The target is a DUF5615 domain-containing protein from Acidobacteriota. Its binding site combines helical surface with adjoining loops, and the binder is a helical miniprotein of 64 residues. All structures here are computed, and changes in binding express how a prediction model rates each interface, not any measurement.

Target sequence: MIVLDEQLNDAQIARDIARWYKGAVINILQLRPHTRIFDDAIPTLLRTIKQPIFVTINYTDFWKVAPASNNYCIICFKLSANEMYLISELLRRVFSLEEFRTKRSRMGAVVSVRGKSLQTYRAS

Starting binder sequence: MDELYAAMMRAVDRQDWARAFALGRRYRRYVRSGRATAMERLKYRVFVALMLKEYRQDLRRRNQ

Backbone model:
Amino acid sequence: MIVLDEQLNDAQIARDIARWYKGAVINILQLRPHTRIFDDAIPTLLRTIKQPIFVTINYTDFWKVAPASNNYCIICFKLSANEMYLISELLRRVFSLEEFRTKRSRMGAVVSVRGKSLQTYRAS
Amino acid sequence: MDELYAAMMRAVDRQDWARAFALGRRYRRYVRSGRATAMERLKYRVFVALMLKEYRQDLRRRNQ
């Protein structure tokens, strides 16, 4: 299951991902409606889902801040709001890498995607 | 059931724990009836996890 952060709520983004991704694609707003429940609750939410991949452009709130856990994967894209249309293409490229080819191999990782640069920290 | 779920999450946001628990029990009965979709079963698990996290944080703030 791909869980898109709330800023990625344009249905075209989810449709673009669904063209190549076989699993479910949802926006986190379906699980956490607009409330003041903060980003530090995202790891708790993700632990309720089997092998979720959380996708965000909220880079500074997640990269090197979010705990890595074998219960989920977090992918942080360094993109501006007007670049969100690139998410499907960039995400597909990440999933084509050997390290991230399978659902199991993605778990435990927090991934940073900045241009062509990719960085990762993992649960031990 | 979407309106009930939204009401449950609003109760958590307002820290109205009595209402959050009461609405949560209504949603739980629906989930346990066997009529709930996979998404509705997930929503219940998410609600419980988030409600308990927020409830414990609220108790800590009040008690110091």

The binder's first helix initially lies along the target loop from Arg32 to Arg36. Its third helix faces a nonpolar patch formed by target Met1, Leu31, Leu45 and Ile49, and continues past Thr48, Thr44, Ala41 and Asp40. Each variant carries replacements in the binder and is compared with the template, the best design up to that point.

## Variant 1

Relative to the template, L42K with K53S greatly reduces predicted binding. Binder Leu42, in the third helix, sits against target Met1, Leu31, Thr48 and Ile49, while binder Lys53 lies along target Asp40, Ala41 and Thr44. The variant cannot be placed with confidence. Burying a charge among nonpolar groups is a plausible cause, although shortening residue 53 may also contribute.

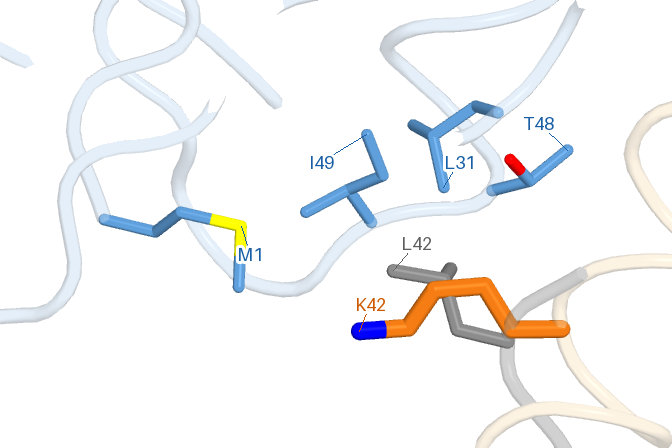
L42K beside target Met1, Leu31, Thr48 and Ile49, with the old side chain gray, the new one orange and target residues blue. Throughout, dashed lines are the polar contacts of just the one model drawn; the text follows the consensus of the predictions, so the two can differ.

## Variant 2

Checked in silico, D13Q, L42R and R45Y look like a major downgrade. In the template, binder Asp13 and Arg45 hydrogen-bond to the backbone of target Arg36 and Thr48, respectively. Again no reliable pose emerges. Arginine at 42 would bring charge to the same nonpolar patch, but the replacements cannot be judged separately.

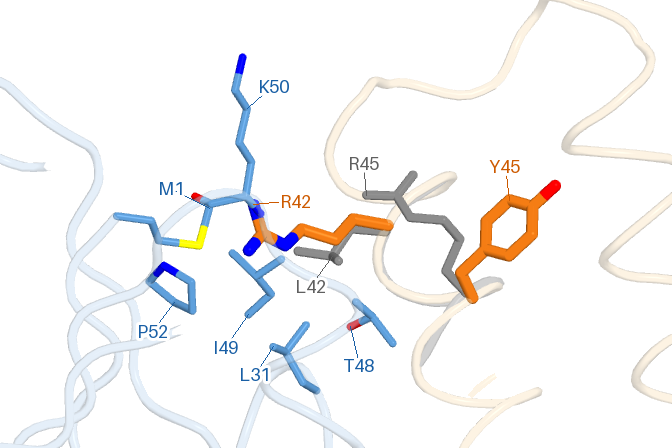
L42R and R45Y laid onto the template's pose, near target Met1, Leu31, Thr48 and Ile49.

## Variant 3

The predicted affinity for L42I with K53S shows a steep decline from the template. Ile42 only grazes target Met1, Leu31 and Ile49, and Ser53 scarcely reaches target Thr44. Isoleucine is as hydrophobic as leucine but branches closer to the backbone, so shape may matter here. K53S, shared with the first variant, remains an alternative explanation.

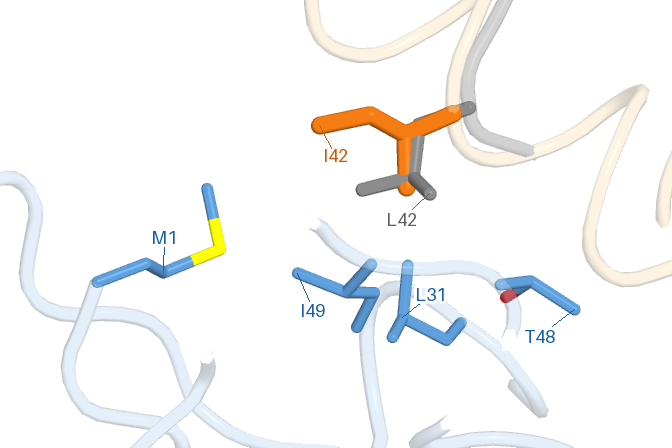
L42I beside target Met1, Leu31, Thr48 and Ile49.

## Variant 4

For Q15S with E54K, the computed verdict is essentially unchanged binding. Binder position 15 lies in a loop and makes no lasting target contact with either side chain. Binder Glu54, in the third helix, only brushes target Ile37, and lysine loses that touch. Neither position appears to contribute much in this template.

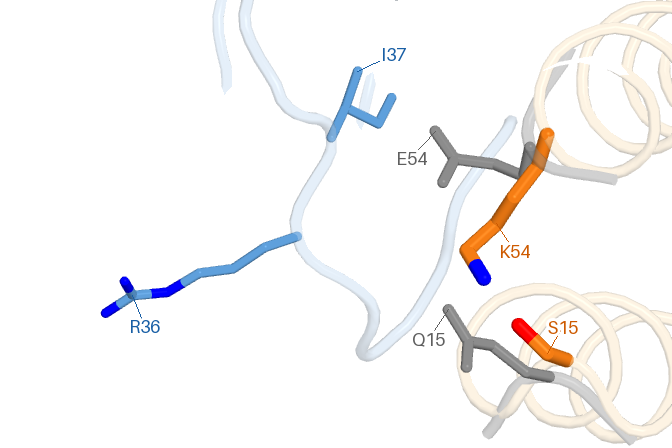
E54K and Q15S with target Arg36 and Ile37.

## Variant 5

With Y5H and L42Q on the binder, predicted affinity decreases. In the first helix, His5 preserves the tyrosine's hydrogen bond to the target Leu31 backbone and its contact with Pro33, but no longer packs against Leu31. Gln42 exchanges leucine's nonpolar contacts for hydrogen bonding to target Thr48. Polar bonding apparently fails to repay the packing lost at these positions.

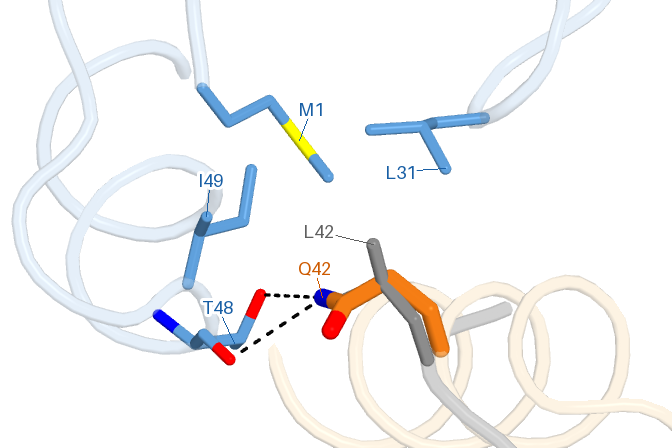
L42Q beside target Met1, Leu31, Thr48 and Ile49.

## Variant 6

The pair D13S and E54L does essentially nothing to predicted binding. Binder Ser13 gives up the aspartate's contacts with target Thr35 and the Arg36 backbone, resting on Ile37 instead. Binder Leu54 and Met9 both reach target Phe38. The new packing may offset the lost hydrogen bond, and the starting design remains the template.

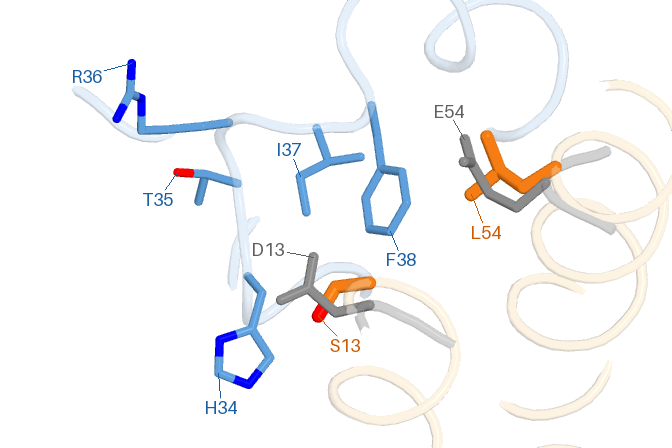
D13S and E54L along the target loop from His34 to Phe38.

## Variant 7

In silico, M9W with N63L looks like an upgrade. Binder Trp9 retains methionine's packing against target Arg32 and Pro33 and adds a hydrogen bond to the Leu31 backbone. An indole suits such a site, offering both a broad face and a donor. Binder Glu54 also gains a salt bridge to target Arg32. Position 63 stays clear of the target, making tryptophan the likelier cause. Both replacements enter the template.

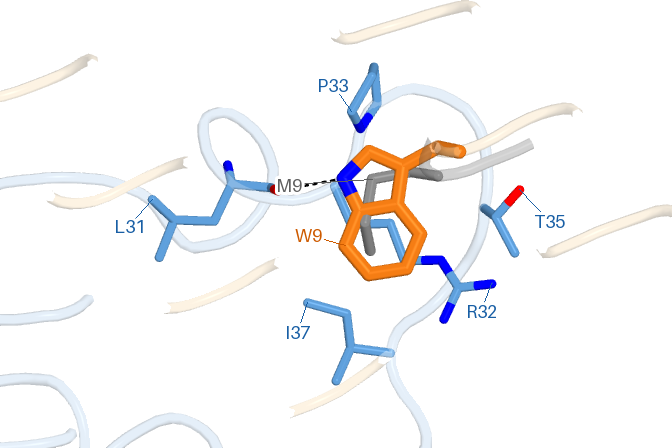
M9W with target Leu31, Arg32, Pro33, Thr35 and Ile37.

## Variant 8

For E40Q with Q57R, predicted affinity improves over the template. Binder Gln57, late in the third helix, hardly reaches target Asp40, whereas the longer, positive arginine forms a salt bridge with it and lies against Phe38. Binder Asp13 gains a hydrogen bond to target His34, and binder Leu50 meets target Arg32. Binder position 40 has no steady target contact before or after, although removing its charge could matter indirectly. Both replacements are carried forward.

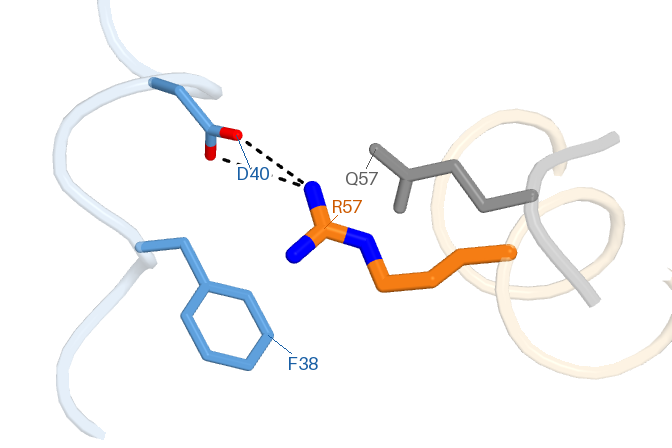
Q57R with target Phe38 and Asp40.

## Variant 9

R45E with R57Y is predicted to weaken binding. Binder Glu45 cannot donate arginine's hydrogen bond to the target Thr48 backbone and remains only loosely in touch. Tyr57 holds neither target Asp40 nor Phe38, and binder Leu50 loses target Ile37. Either replacement could account for the decline.

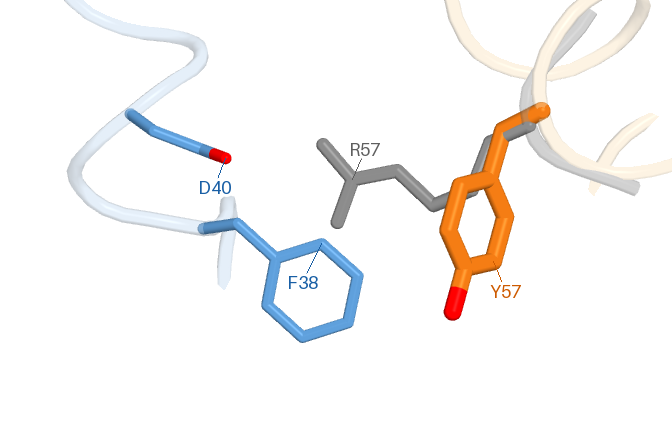
R57Y with target Phe38 and Asp40.

## Variant 10

With A6G and R57Y, computed affinity roughly matches the template, which is retained. Binder position 6, in the first helix, only skims target His34 as alanine or glycine. Tyr57 brings the same contact losses as before, now without evident cost. This points toward R45E as the previous variant's liability and suggests that the Arg57 salt bridge is dispensable, unless glycine compensates.

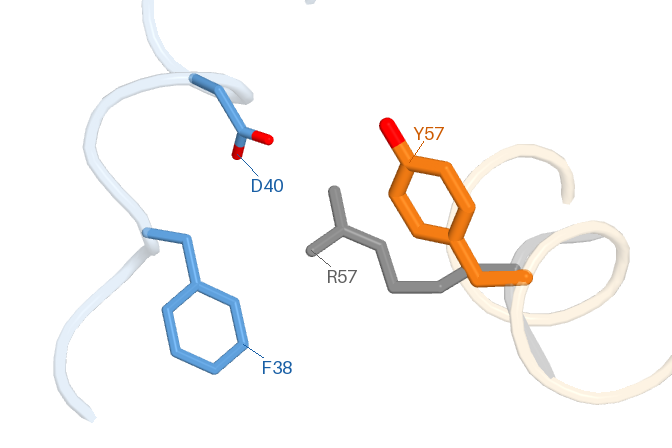
R57Y, from the variant with A6G, beside target Phe38 and Asp40.

## Variant 11

The combination of K43Q and E54D reduces predicted binding. Binder Gln43 turns a glancing contact into a hydrogen bond with the target Gln30 backbone, and Asp54 keeps the salt bridge to target Arg32. However, binder Asp13, Leu50 and Arg57 lose their respective contacts with target His34, Arg32 and Phe38. The shorter acid may maintain its bridge at its neighbours' expense.

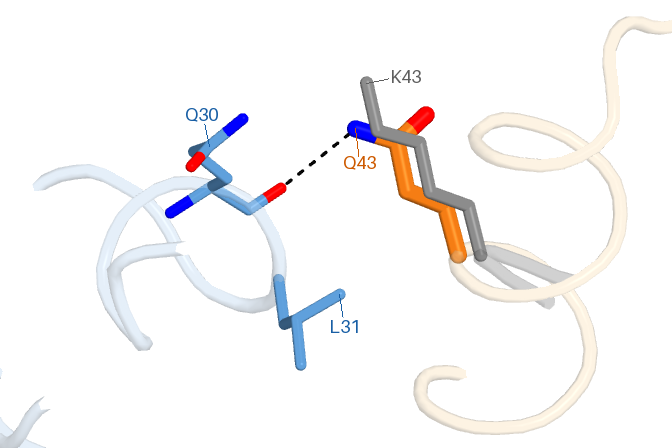
K43Q with target Gln30 and Leu31.

## Variant 12

Modelled together, R10L, L50Y and R57K amount to a severe downgrade. Binder Leu50 nestles among target Arg32, Ile37, Thr44 and Leu45, and tyrosine keeps all but Ile37. Neither Leu10 nor Lys57 holds the target. Farther along the third helix, binder Leu42 loses target Ile49 and binder Arg45 loses its backbone hydrogen bond, suggesting that the bulky ring displaces the helix.

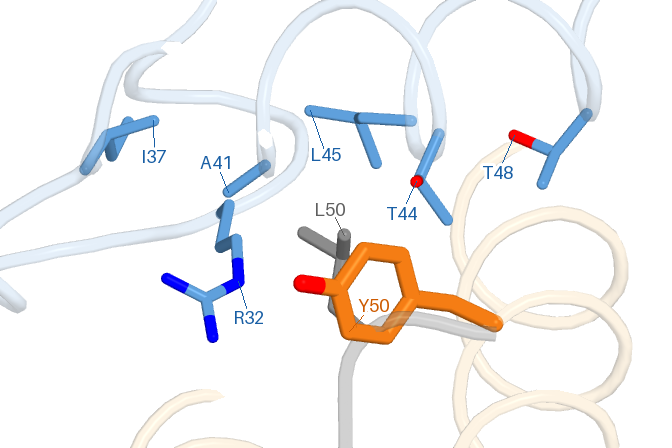
L50Y among target Arg32, Ile37, Ala41, Thr44, Leu45 and Thr48.

## Variant 13

Predicted affinity for A6T, V46L and A49T falls far below the template. Binder Leu46 meets target Leu31 and Leu45 just as valine does, Thr49 presses on target Thr48, and Thr6 brushes target Pro33. Yet binder Trp9 loses its hydrogen bond, Leu42 leaves target Leu31, and Leu50 leaves target Arg32. Added bulk on the third helix may prevent close seating.

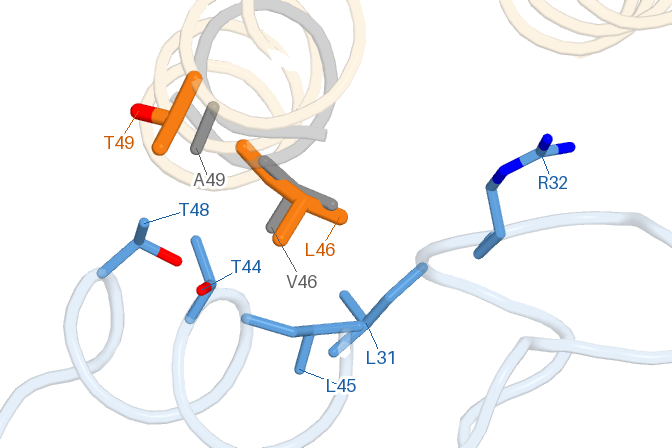
V46L and A49T with target Leu31, Arg32, Thr44, Leu45 and Thr48.

## Variant 14

The prediction for A6Q with A49L is weaker binding. Both side chains gain contacts over alanine: Gln6 packs against target Pro33 and His34 and hydrogen-bonds to the latter, while Leu49 covers target Thr44 and Thr48. Binder Leu50 again loses target Arg32. The contacts do not readily explain the decline, though crowding at position 49 is possible.

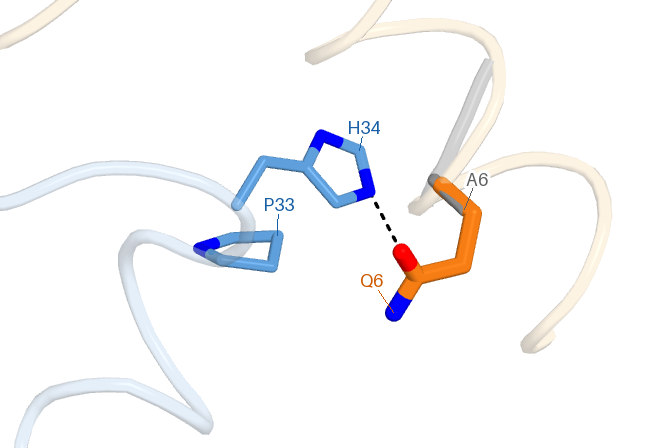
A6Q with target Pro33 and His34.

## Variant 15

With M39S, R45L and R57K, expected affinity decreases. Ser39 abandons methionine's light contacts with target Met1, Ile26 and Leu31. Leu45 rests on target Thr48 but cannot donate the side-chain hydrogen bond, while Lys57 keeps target Asp40 and loses Phe38. Binder Leu42 also slips off target Leu31. The result is consistent with a useful role for Arg45, without isolating it.

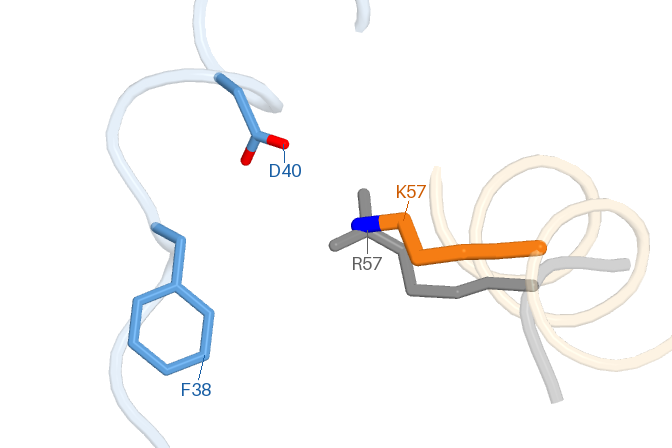
R57K with target Phe38 and Asp40.

## Variant 16

Together, V12I, A49R and K53R lower predicted binding. Arg49 lies on target Thr44 and Thr48, and Arg53 adds a salt bridge and backbone hydrogen bond to target Asp40. Meanwhile, Ile12 loses valine's faint contact with target Arg32, binder Glu54 loses its bridge to that residue, and binder Arg57 leaves target Phe38. The long arginines may gain local contacts by disturbing the surrounding fit.

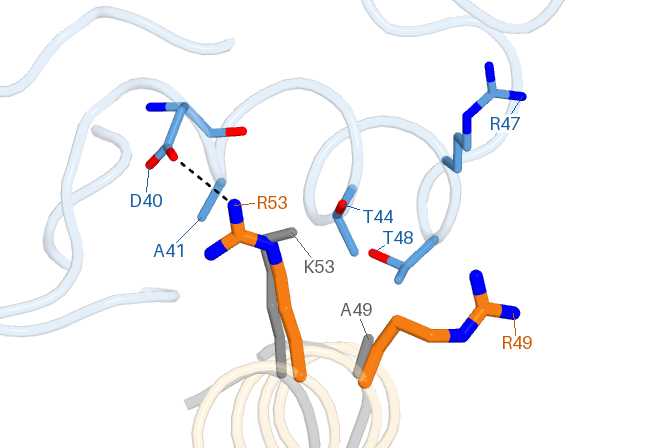
K53R and A49R with target Asp40, Ala41, Thr44, Arg47 and Thr48.

## Variant 17

Evaluated computationally, A6D, F21R and K53L look like an improvement. Asp6 packs against target His34, and Leu53 keeps target Ala41 while releasing Thr44. An uncharged side chain plausibly suits the alanine's methyl group. Position 21, in the second helix, stays away from the target. Binder Asp13 shifts its hydrogen bond from target His34 to Thr35, and Trp9 loses its own. No single replacement can be credited, and all three join the template.

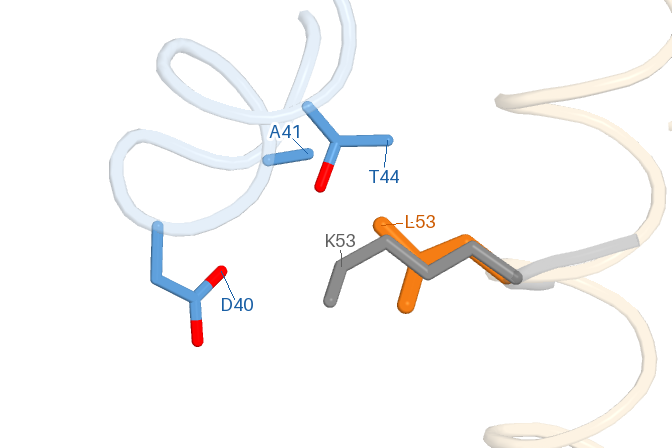
K53L with target Asp40, Ala41 and Thr44.

## Variant 18

For Y5L with D6R, predicted affinity declines from the template. Leu5 lacks tyrosine's reach and hydroxyl group, losing the hydrogen bond to the target Leu31 backbone and the packing on Leu31 and Pro33. Arg6 and binder Arg10 both lose target His34, and binder Arg57 loses target Phe38. The first helix probably grips the loop less well.

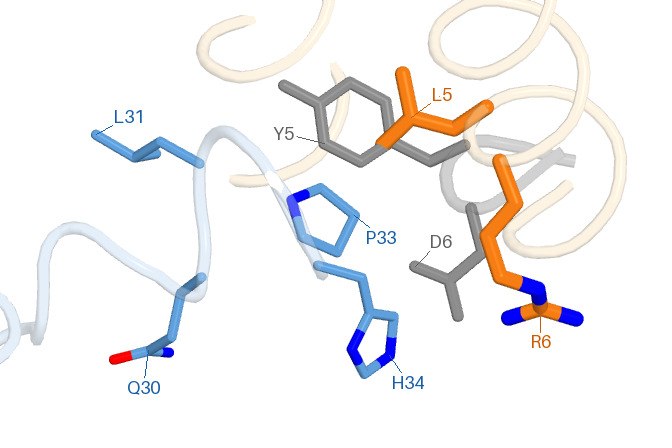
Y5L and D6R with target Gln30, Leu31, Pro33 and His34.

## What the target favors

The best design is variant 17, which carries A6D, M9W, F21R, E40Q, K53L, Q57R and N63L. Its interface is modelled with confidence, and its predicted binding is far better than that of the starting design.

Final binder sequence: MDELYDAMWRAVDRQDWARARALGRRYRRYVRSGRATAMQRLKYRVFVALMLLEYRRDLRRRLQ

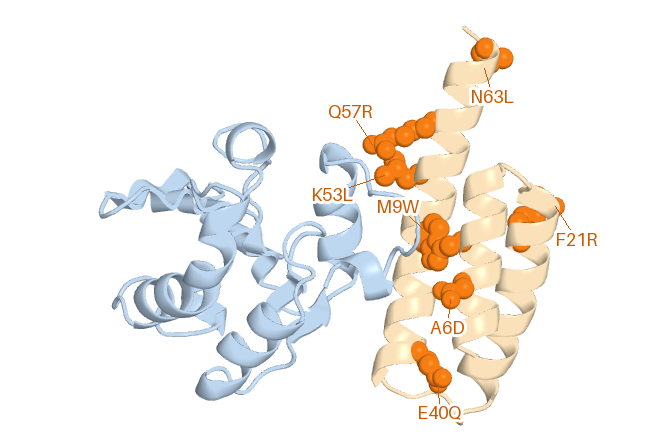
The final complex, with the target pale blue, the binder pale orange and side chains that differ from the start as orange spheres.

Because every variant combines replacements, these preferences are inferences. On the binder's third helix, the predictions favor closely fitting aliphatic residues: Leu42 and Val46 on the nonpolar patch around target Leu31, Leu50 between target Ile37 and Leu45, and Leu53 against target Ala41. Arg45 supplies a donor to the target Thr48 backbone. Binder Glu54 and Arg57 complement target Arg32 and Asp40, although the latter bridge appears less important.

On the first helix, the predictions favor aromatic Tyr5 and Trp9 around target Leu31, Arg32 and Pro33, with polar Asp6, Arg10 and Asp13 along the target loop. They disfavor charged, polar or beta-branched residues at binder position 42, serine at 53, loss of the donor at 45, and extra bulk at 46, 49 or 50, where a larger side chain seems to unsettle its neighbours.